# Tuning a minibinder against a TfoX N-terminal domain-containing protein

A lysine stands out at this site on the TfoX N-terminal domain-containing protein: a positive charge on a strand, in a surface rich in aromatic residues and methionines. The binder facing it is a helical, 63-residue miniprotein. All structures and outcomes here are model predictions, not experimental measurements.

Target: MAYDADFGEWVREHFQALGRLEIKRMFGGAGVYASGVIFALLDDGVVWLKGDEALGEAFEAAGSRPFTFPTKDGRTMSMSYWTLPETALDDPDEAVDWARRSLAVAVRKASGKTPKSATSSARRSERRA

Starting binder: SLPEIRLLRMIVTDQYKTSKNPSPRATRLYRRFIRRQAAEEGGEIDIDDFLDDAEEVLEALSE

In silico complex, binder last:
Amino acid sequence: MAYDADFGEWVREHFQALGRLEIKRMFGGAGVYASGVIFALLDDGVVWLKGDEALGEAFEAAGSRPFTFPTKDGRTMSMSYWTLPETALDDPDEAVDWARRSLAVAVRKASGKTPKSATSSARRSERRA
Amino acid sequence: SLPEIRLLRMIVTDQYKTSKNPSPRATRLYRRFIRRQAAEEGGEIDIDDFLDDAEEVLEALSE
């Protein structure tokens, strides 16, 4: 199937300079987490890295493909995931560089898009009903 | 294709679980999306319906 324990072990070793990773199976593939934040998906022997518009341009310049699917109206929907560049498959330092950039994007998305504001001075005013 | 289906399921799940406050509509659509893949075992899946369902969840999460 899509997830292979040997592939997961290769991912842990290839990206080990990134730090401790958790790999959690999902739907026959797996999610890759750093400190509770998912930044990559493993499916069918392929590493897909989370990105944003700017990082996606860098991925594509390096030969990566974005994940897209066609919509009913004939348009294409993009999901902000790109394949790990092929050059990085044989170069752990390059792979870790891409993964660090993806993790930074994932952390920002998980923390929200709003800049930290001064309204945090009160005890989480956002928690008022 | 089958790889696209698995990957899209993973992405939709990631986006739903990363959403901090999914609307009731997004939650309903996500649960239906997940339930349909469990109920479609052995039955034929209309790829266009699957893609439409995934699109609906993703758009509801963006609202």

Binder helix 1 supplies most of the starting interface. Its L7, L8, M10 and I11 cover hydrophobic side chains, while its R6 and D14 form salt bridges with target D43 and K50, respectively. Helix 3 lies against target F69, P70, T71, K72, M77 and M79.

Each design is built on and compared with the baseline, meaning the best design so far. Residues belong to the binder unless marked as the target's.

## Design 1: Q15E

Q15E, on helix 1, is predicted to improve binding greatly. The glutamine only grazes target M79, whereas glutamate rests against it and hydrogen-bonds to target Y81. A carboxylate is a good acceptor for a tyrosine hydroxyl, which may explain the gain despite E55 losing contact with target M77. This becomes the baseline.

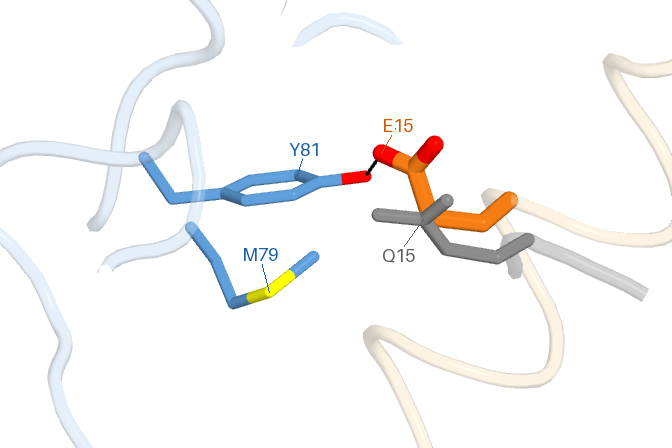
Q15E beside target M79 and Y81, with the old side chain gray, the new one orange and target residues blue. The close-ups each come from a single predicted structure, whose polar contacts are dashed; some don't hold up in repeat predictions, and the text doesn't count them.

## Design 2: L7I

L7I comes out behind in the prediction. Isoleucine at this helix 1 position still meets target D43, W48 and F67 but no longer reaches target L41, perhaps because it branches closer to the backbone. M10 also loses target D43, and E15 loses its bond to target Y81.

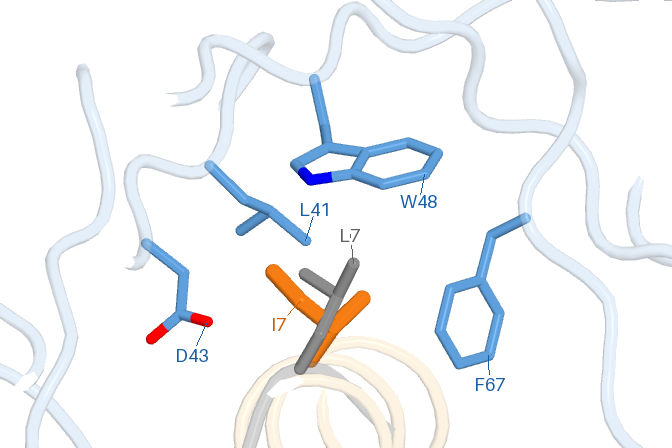
L7I among target L41, D43, W48 and F67.

## Design 3: D52V

D52V, on helix 3, is predicted to impair binding. Both side chains touch target K72, but valine offers no negative charge to complement the lysine. That may be the cost, along with the loss of E15's bond to target Y81.

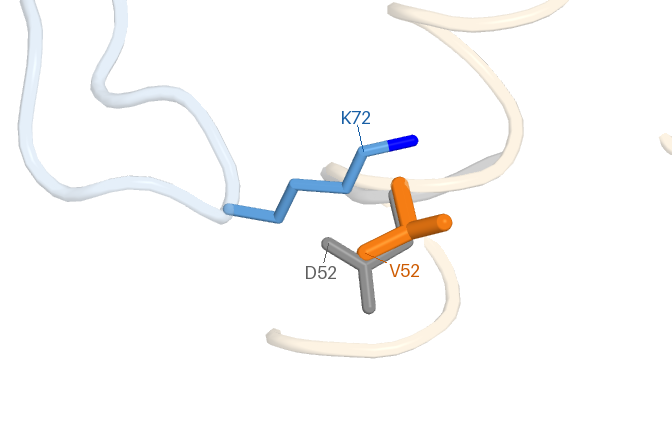
D52V next to target K72.

## Design 4: T13F and L51Y

Together, T13F and L51Y are predicted to stabilize the complex. The partners stay the same: target M26 and F27 for position 13 on helix 1, and target F69 and P70 for position 51 on helix 3. Aromatic rings plausibly cover these nonpolar patches better, though neither mutation can be credited separately. Both join Q15E in the baseline.

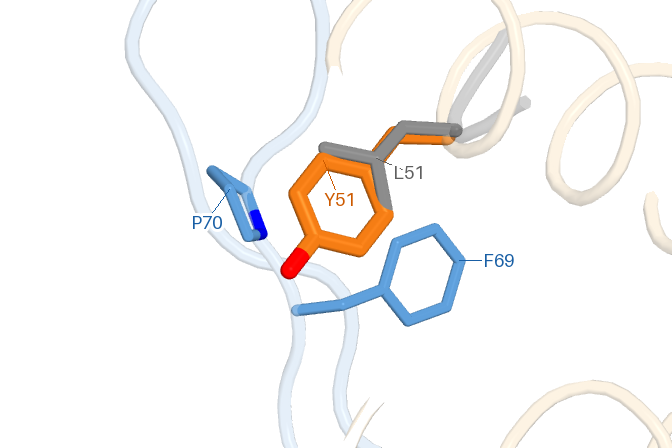
L51Y with target F69 and P70.

## Design 5: R6K

With R6K, the binder is less likely to bind, by the model. Lysine preserves the salt bridge to target D43 and the contact with target G28, but trades target A2 for a backbone hydrogen bond to target M1. Elsewhere, losses include T18's bond to target K50. Charge alone seems insufficient here, so arginine's broad guanidinium group may matter.

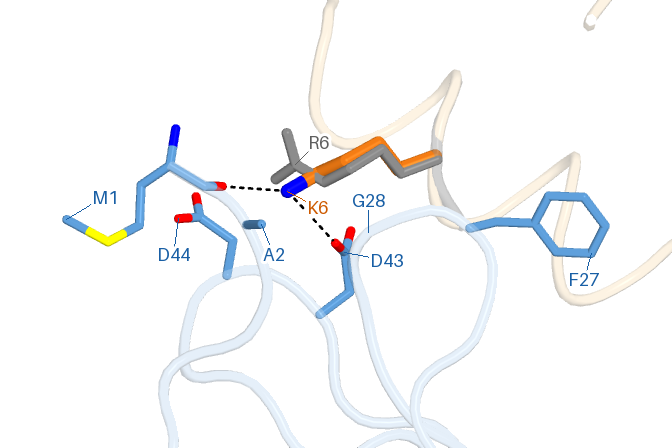
R6K near target M1, A2, G28 and D43.

## Design 6: D14F and K20L

Combining D14F with K20L is predicted to destabilize the complex. F14 finds hydrophobic company in target M26, Y33, I38 and L41, but gives up aspartate's salt bridge to target K50 and hydrogen bond to target Y81. E15 pairs with that lysine instead. In the binder's loop, L20 touches target G112 and lacks K20's bond to the backbone of target A110. Either exchange of polar bonds for packing could be responsible.

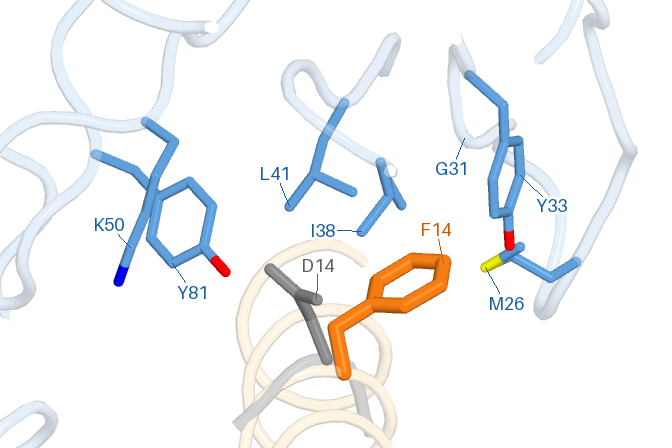
D14F amid target M26, Y33, I38, L41, K50 and Y81.

## Design 7: R6S and D14F

R6S with D14F falls behind the baseline in the prediction. F14 makes the same trade as before, while serine bonds to the backbone of target F27 and drops the bridge to target D43. Both original salt bridges are gone, and E15's new pairing with target K50 apparently cannot compensate.

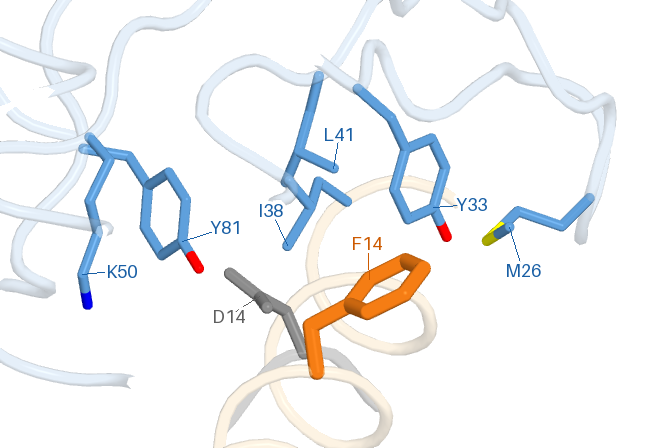
D14F with target M26, Y33, I38, L41, K50 and Y81.

## Design 8: R6Y and D14L

R6Y plus D14L is predicted to impair binding severely. Tyrosine touches only target M1, and leucine lies against target M26, I38 and L41 without aspartate's polar bonds. E15 again pairs with target K50 but now also loses target Y81. Hydrophobic packing looks like a poor substitute for D14, although every replacement comes with a second mutation.

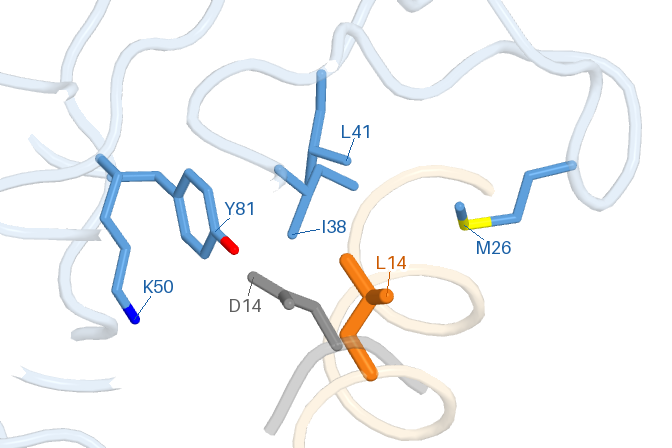
D14L beside target M26, I38, L41, K50 and Y81.

## Design 9: T18D and E55M

The model makes the T18D, E55M design less likely to bind. On helix 1, D18 turns a hydrogen bond with target K50 into a salt bridge. On helix 3, M55 adds packing against target F69 and M77 but forfeits glutamate's bridges to target K72 and R124. D49 picks up target K72, while E15 loses target M79 and Y81. The losses presumably outweigh the gains.

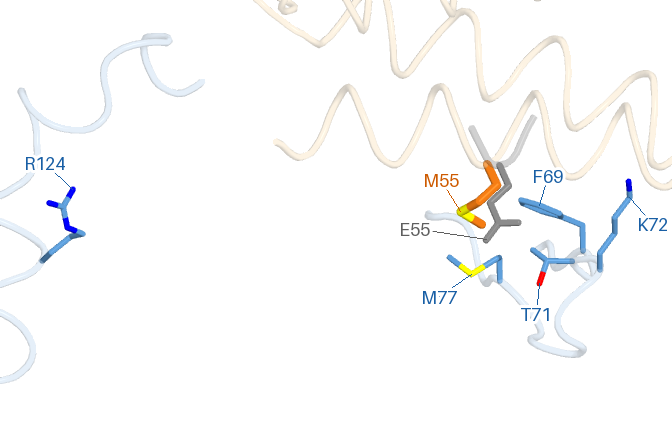
E55M among target F69, T71, K72, M77 and R124.

## Design 10: E4Q and E15K

E4Q and E15K together are predicted to destabilize the complex. Q4, early in helix 1, keeps target F67 and adds a bond to the backbone of target T68. K15 still touches target M79 but loses hydrogen bonds to target Y81 and S121, and brings a positive charge near target K109. That repulsion is a plausible contributor.

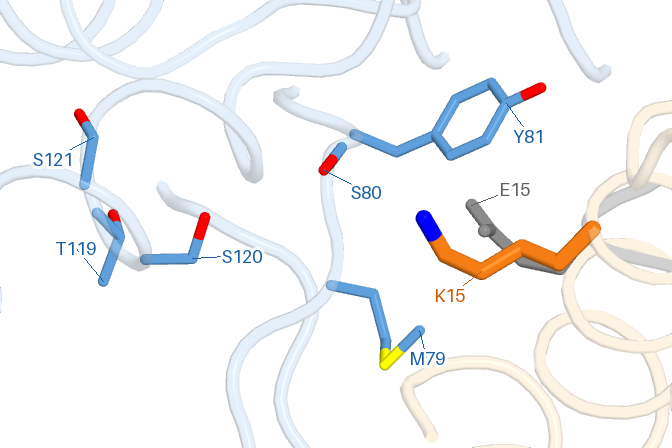
E15K near target M79, Y81 and S121.

## Design 11: L58I

L58I leaves predicted binding about the same. Isoleucine on helix 3 keeps target M77 and M79 while letting go of target F69, suggesting some tolerance for hydrophobic shape here. The baseline retains leucine.

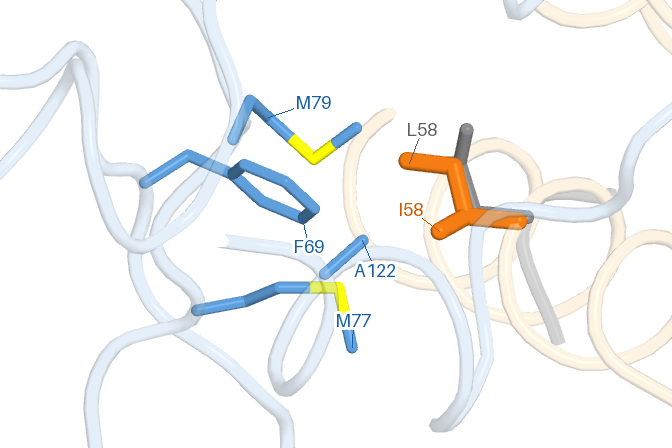
L58I with target F69, M77 and M79.

## Design 12: L8R and E55G

L8R with E55G comes out far behind in the prediction. L8 lies against target F67 and F69, whereas arginine keeps only the former. Glycine loses E55's contact with target T71 and both its salt bridges, and scarcely reaches target F69. The binder also shifts on the target. A charge on an aromatic patch and a flexible glycine within a helix could both do harm.

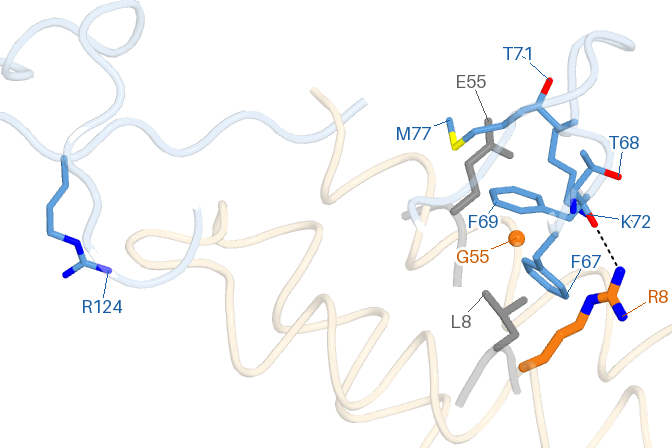
E55G and L8R around target F67, F69, T71, K72 and R124.

## Design 13: L7I and F13R

Pairing L7I with F13R is predicted to improve binding. I7 exchanges target L41 for target D43, and M10 gains target A30. R13 lies against target M26 and F27 just as phenylalanine does; arginine can suit such a spot through its long aliphatic stem and its attraction to aromatic rings.

Since L7I alone falls behind, F13R is the likelier contributor, but that comparison uses an earlier baseline and the contacts do not settle it. E15's bond to target Y81 disappears here too, so it seems dispensable. Both mutations enter the baseline, alongside Q15E and L51Y.

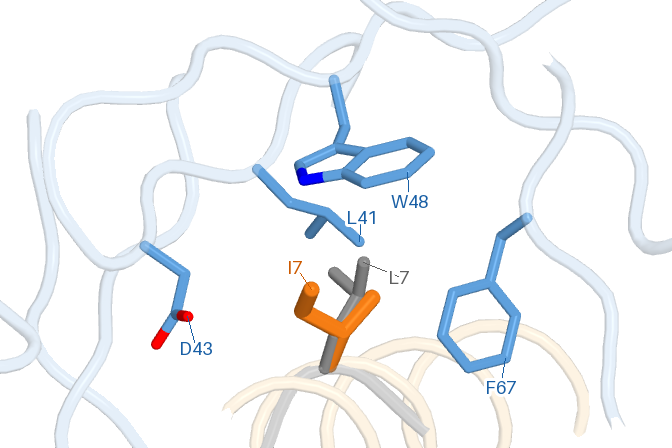
L7I beside target L41, D43, W48 and F67.

## Design 14: Y51V and D52E

Y51V and D52E are predicted to destabilize the complex substantially. Valine keeps target F69 but touches target T71 in place of target P70. E52 retains aspartate's charge yet leaves target K72 and finds no consistent partner. E55 and L58 both lose target F69, suggesting a looser fit along helix 3.

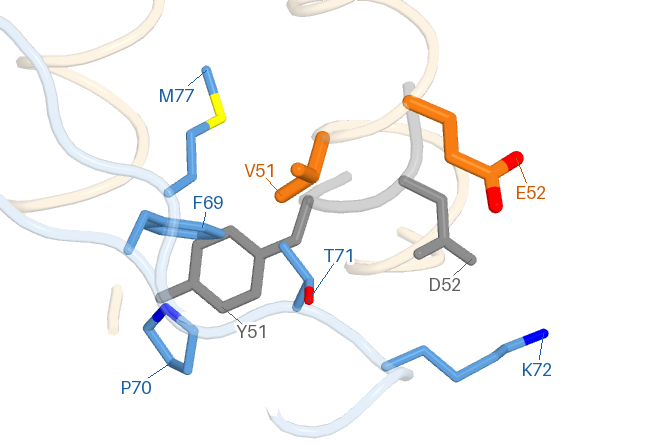
Y51V and D52E near target F69, P70, T71 and K72.

## Design 15: P3S and Y51E

The prediction puts P3S with Y51E behind the baseline. Near the start of helix 1, serine hydrogen-bonds to target D43, which proline only brushes. E51 still meets target F69 and P70, but a carboxylate probably suits those nonpolar rings less than tyrosine does. L58 also loses target M77.

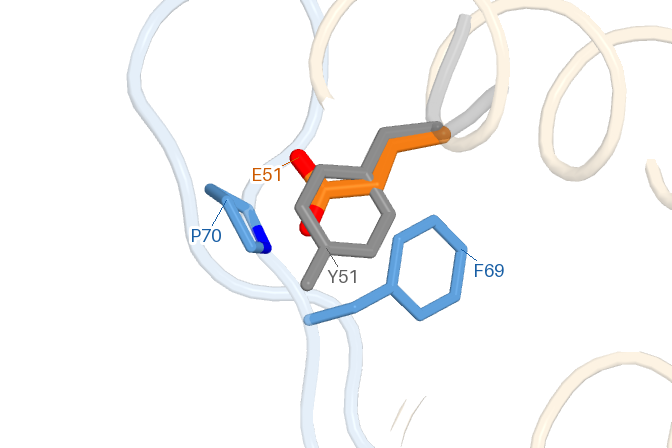
Y51E against target F69 and P70.

## Design 16: R13M and E55L

R13M plus E55L makes the binder much less likely to bind, by the model. M13 keeps target M26 and F27, and L55 adds target M77 as L58 loses it. D49 and D52 even gain salt bridges to target K72. These contacts do not explain so large a drop, though both mutations replace a charged side chain with a hydrophobic one.

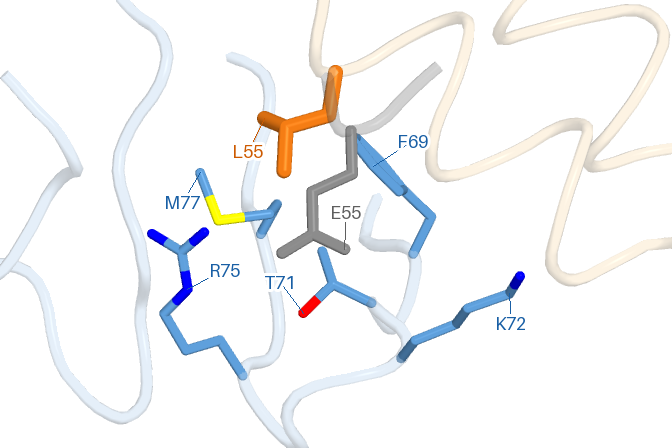
E55L among target F69, T71, K72 and M77.

## Design 17: Y51E and E55A

Y51E combined with E55A is predicted to impair binding. Glutamate again replaces the ring against target F69 and P70. Alanine keeps target F69 and swaps target T71 for target M77, which L58 loses. Poorer coverage of this patch is a reasonable guess, despite new polar contacts from D49 and D52 to target K72.

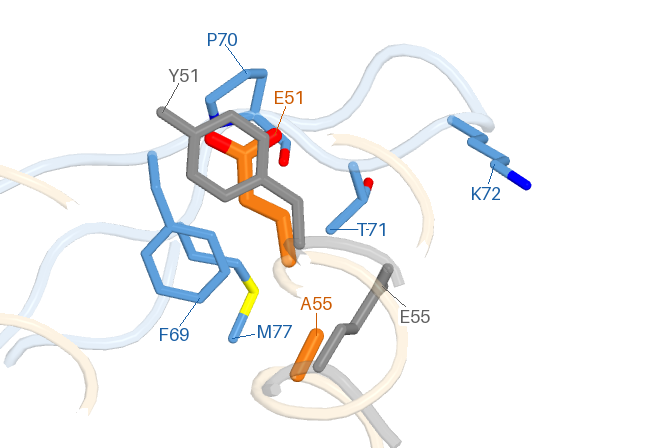
E55A and Y51E with target F69, P70, T71, K72 and M77.

## Design 18: Y51N and D52F

Y51N with D52F lands far behind in the prediction. Asparagine touches target F69 and bonds to the backbone of target P70 instead of packing against that residue. F52 stays beside target K72 without a complementary charge. Losing both the ring at 51 and the acid at 52 may account for the result.

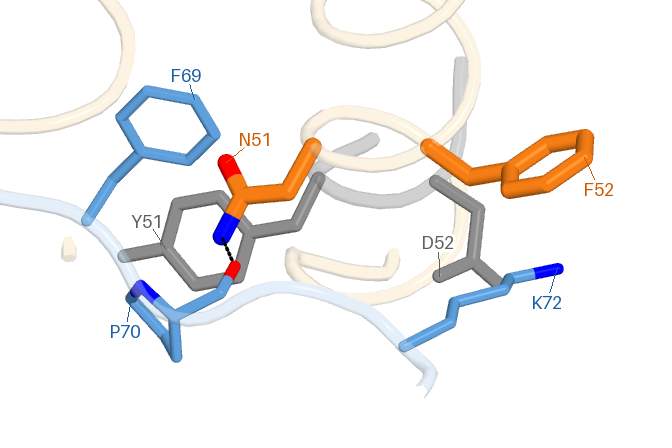
Y51N and D52F beside target F69, P70 and K72.

## The resulting binder: L7I, T13R, Q15E and L51Y

Design 13 is the best overall. It comes out far ahead of the starting binder in the prediction, with a confidently modelled interface.

Final binder: SLPEIRILRMIVRDEYKTSKNPSPRATRLYRRFIRRQAAEEGGEIDIDDFYDDAEEVLEALSE

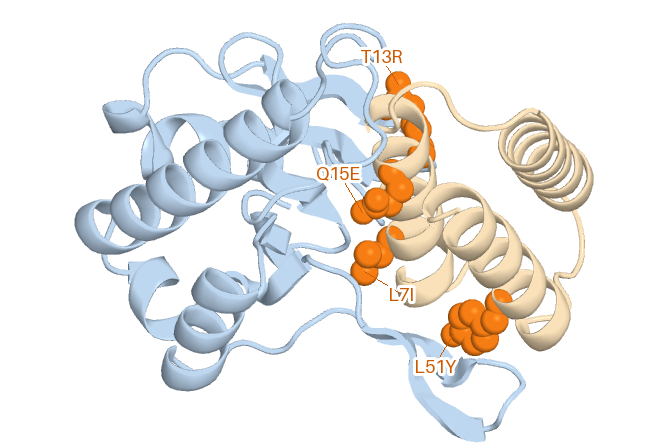
The whole final complex, with the target pale blue, the binder pale orange and side chains that differ from the start as orange spheres.

## What this target wants

The predictions favor a hydrophobic face on helix 1, with positions 7, 8, 10 and 11 covering target M26, F27, L41, W48, F67, F69 and M79. Around it, they favor arginine at 6 for target D43, aspartate at 14 for target K50 and Y81, and arginine at 13 against target M26 and F27. Glutamate at 15 gives the one large predicted gain traceable to a single mutation, although its hydrogen bond to target Y81 does not persist.

On helix 3, the model prefers tyrosine at 51 against target F69 and P70, aspartate at 52 beside target K72, and glutamate at 55 by target T71. Either leucine or isoleucine serves at 58, against target M77 and M79.

The predictions disfavor replacing R6, putting positive charge at 8 or 15, removing the ring at 51, and exchanging the acids at 14, 52 or 55 for nonpolar residues. Much of that evidence comes from paired mutations, so it is less certain for any one position. Still, extra hydrophobic contact repeatedly fails to improve predicted binding when it costs one of those acids.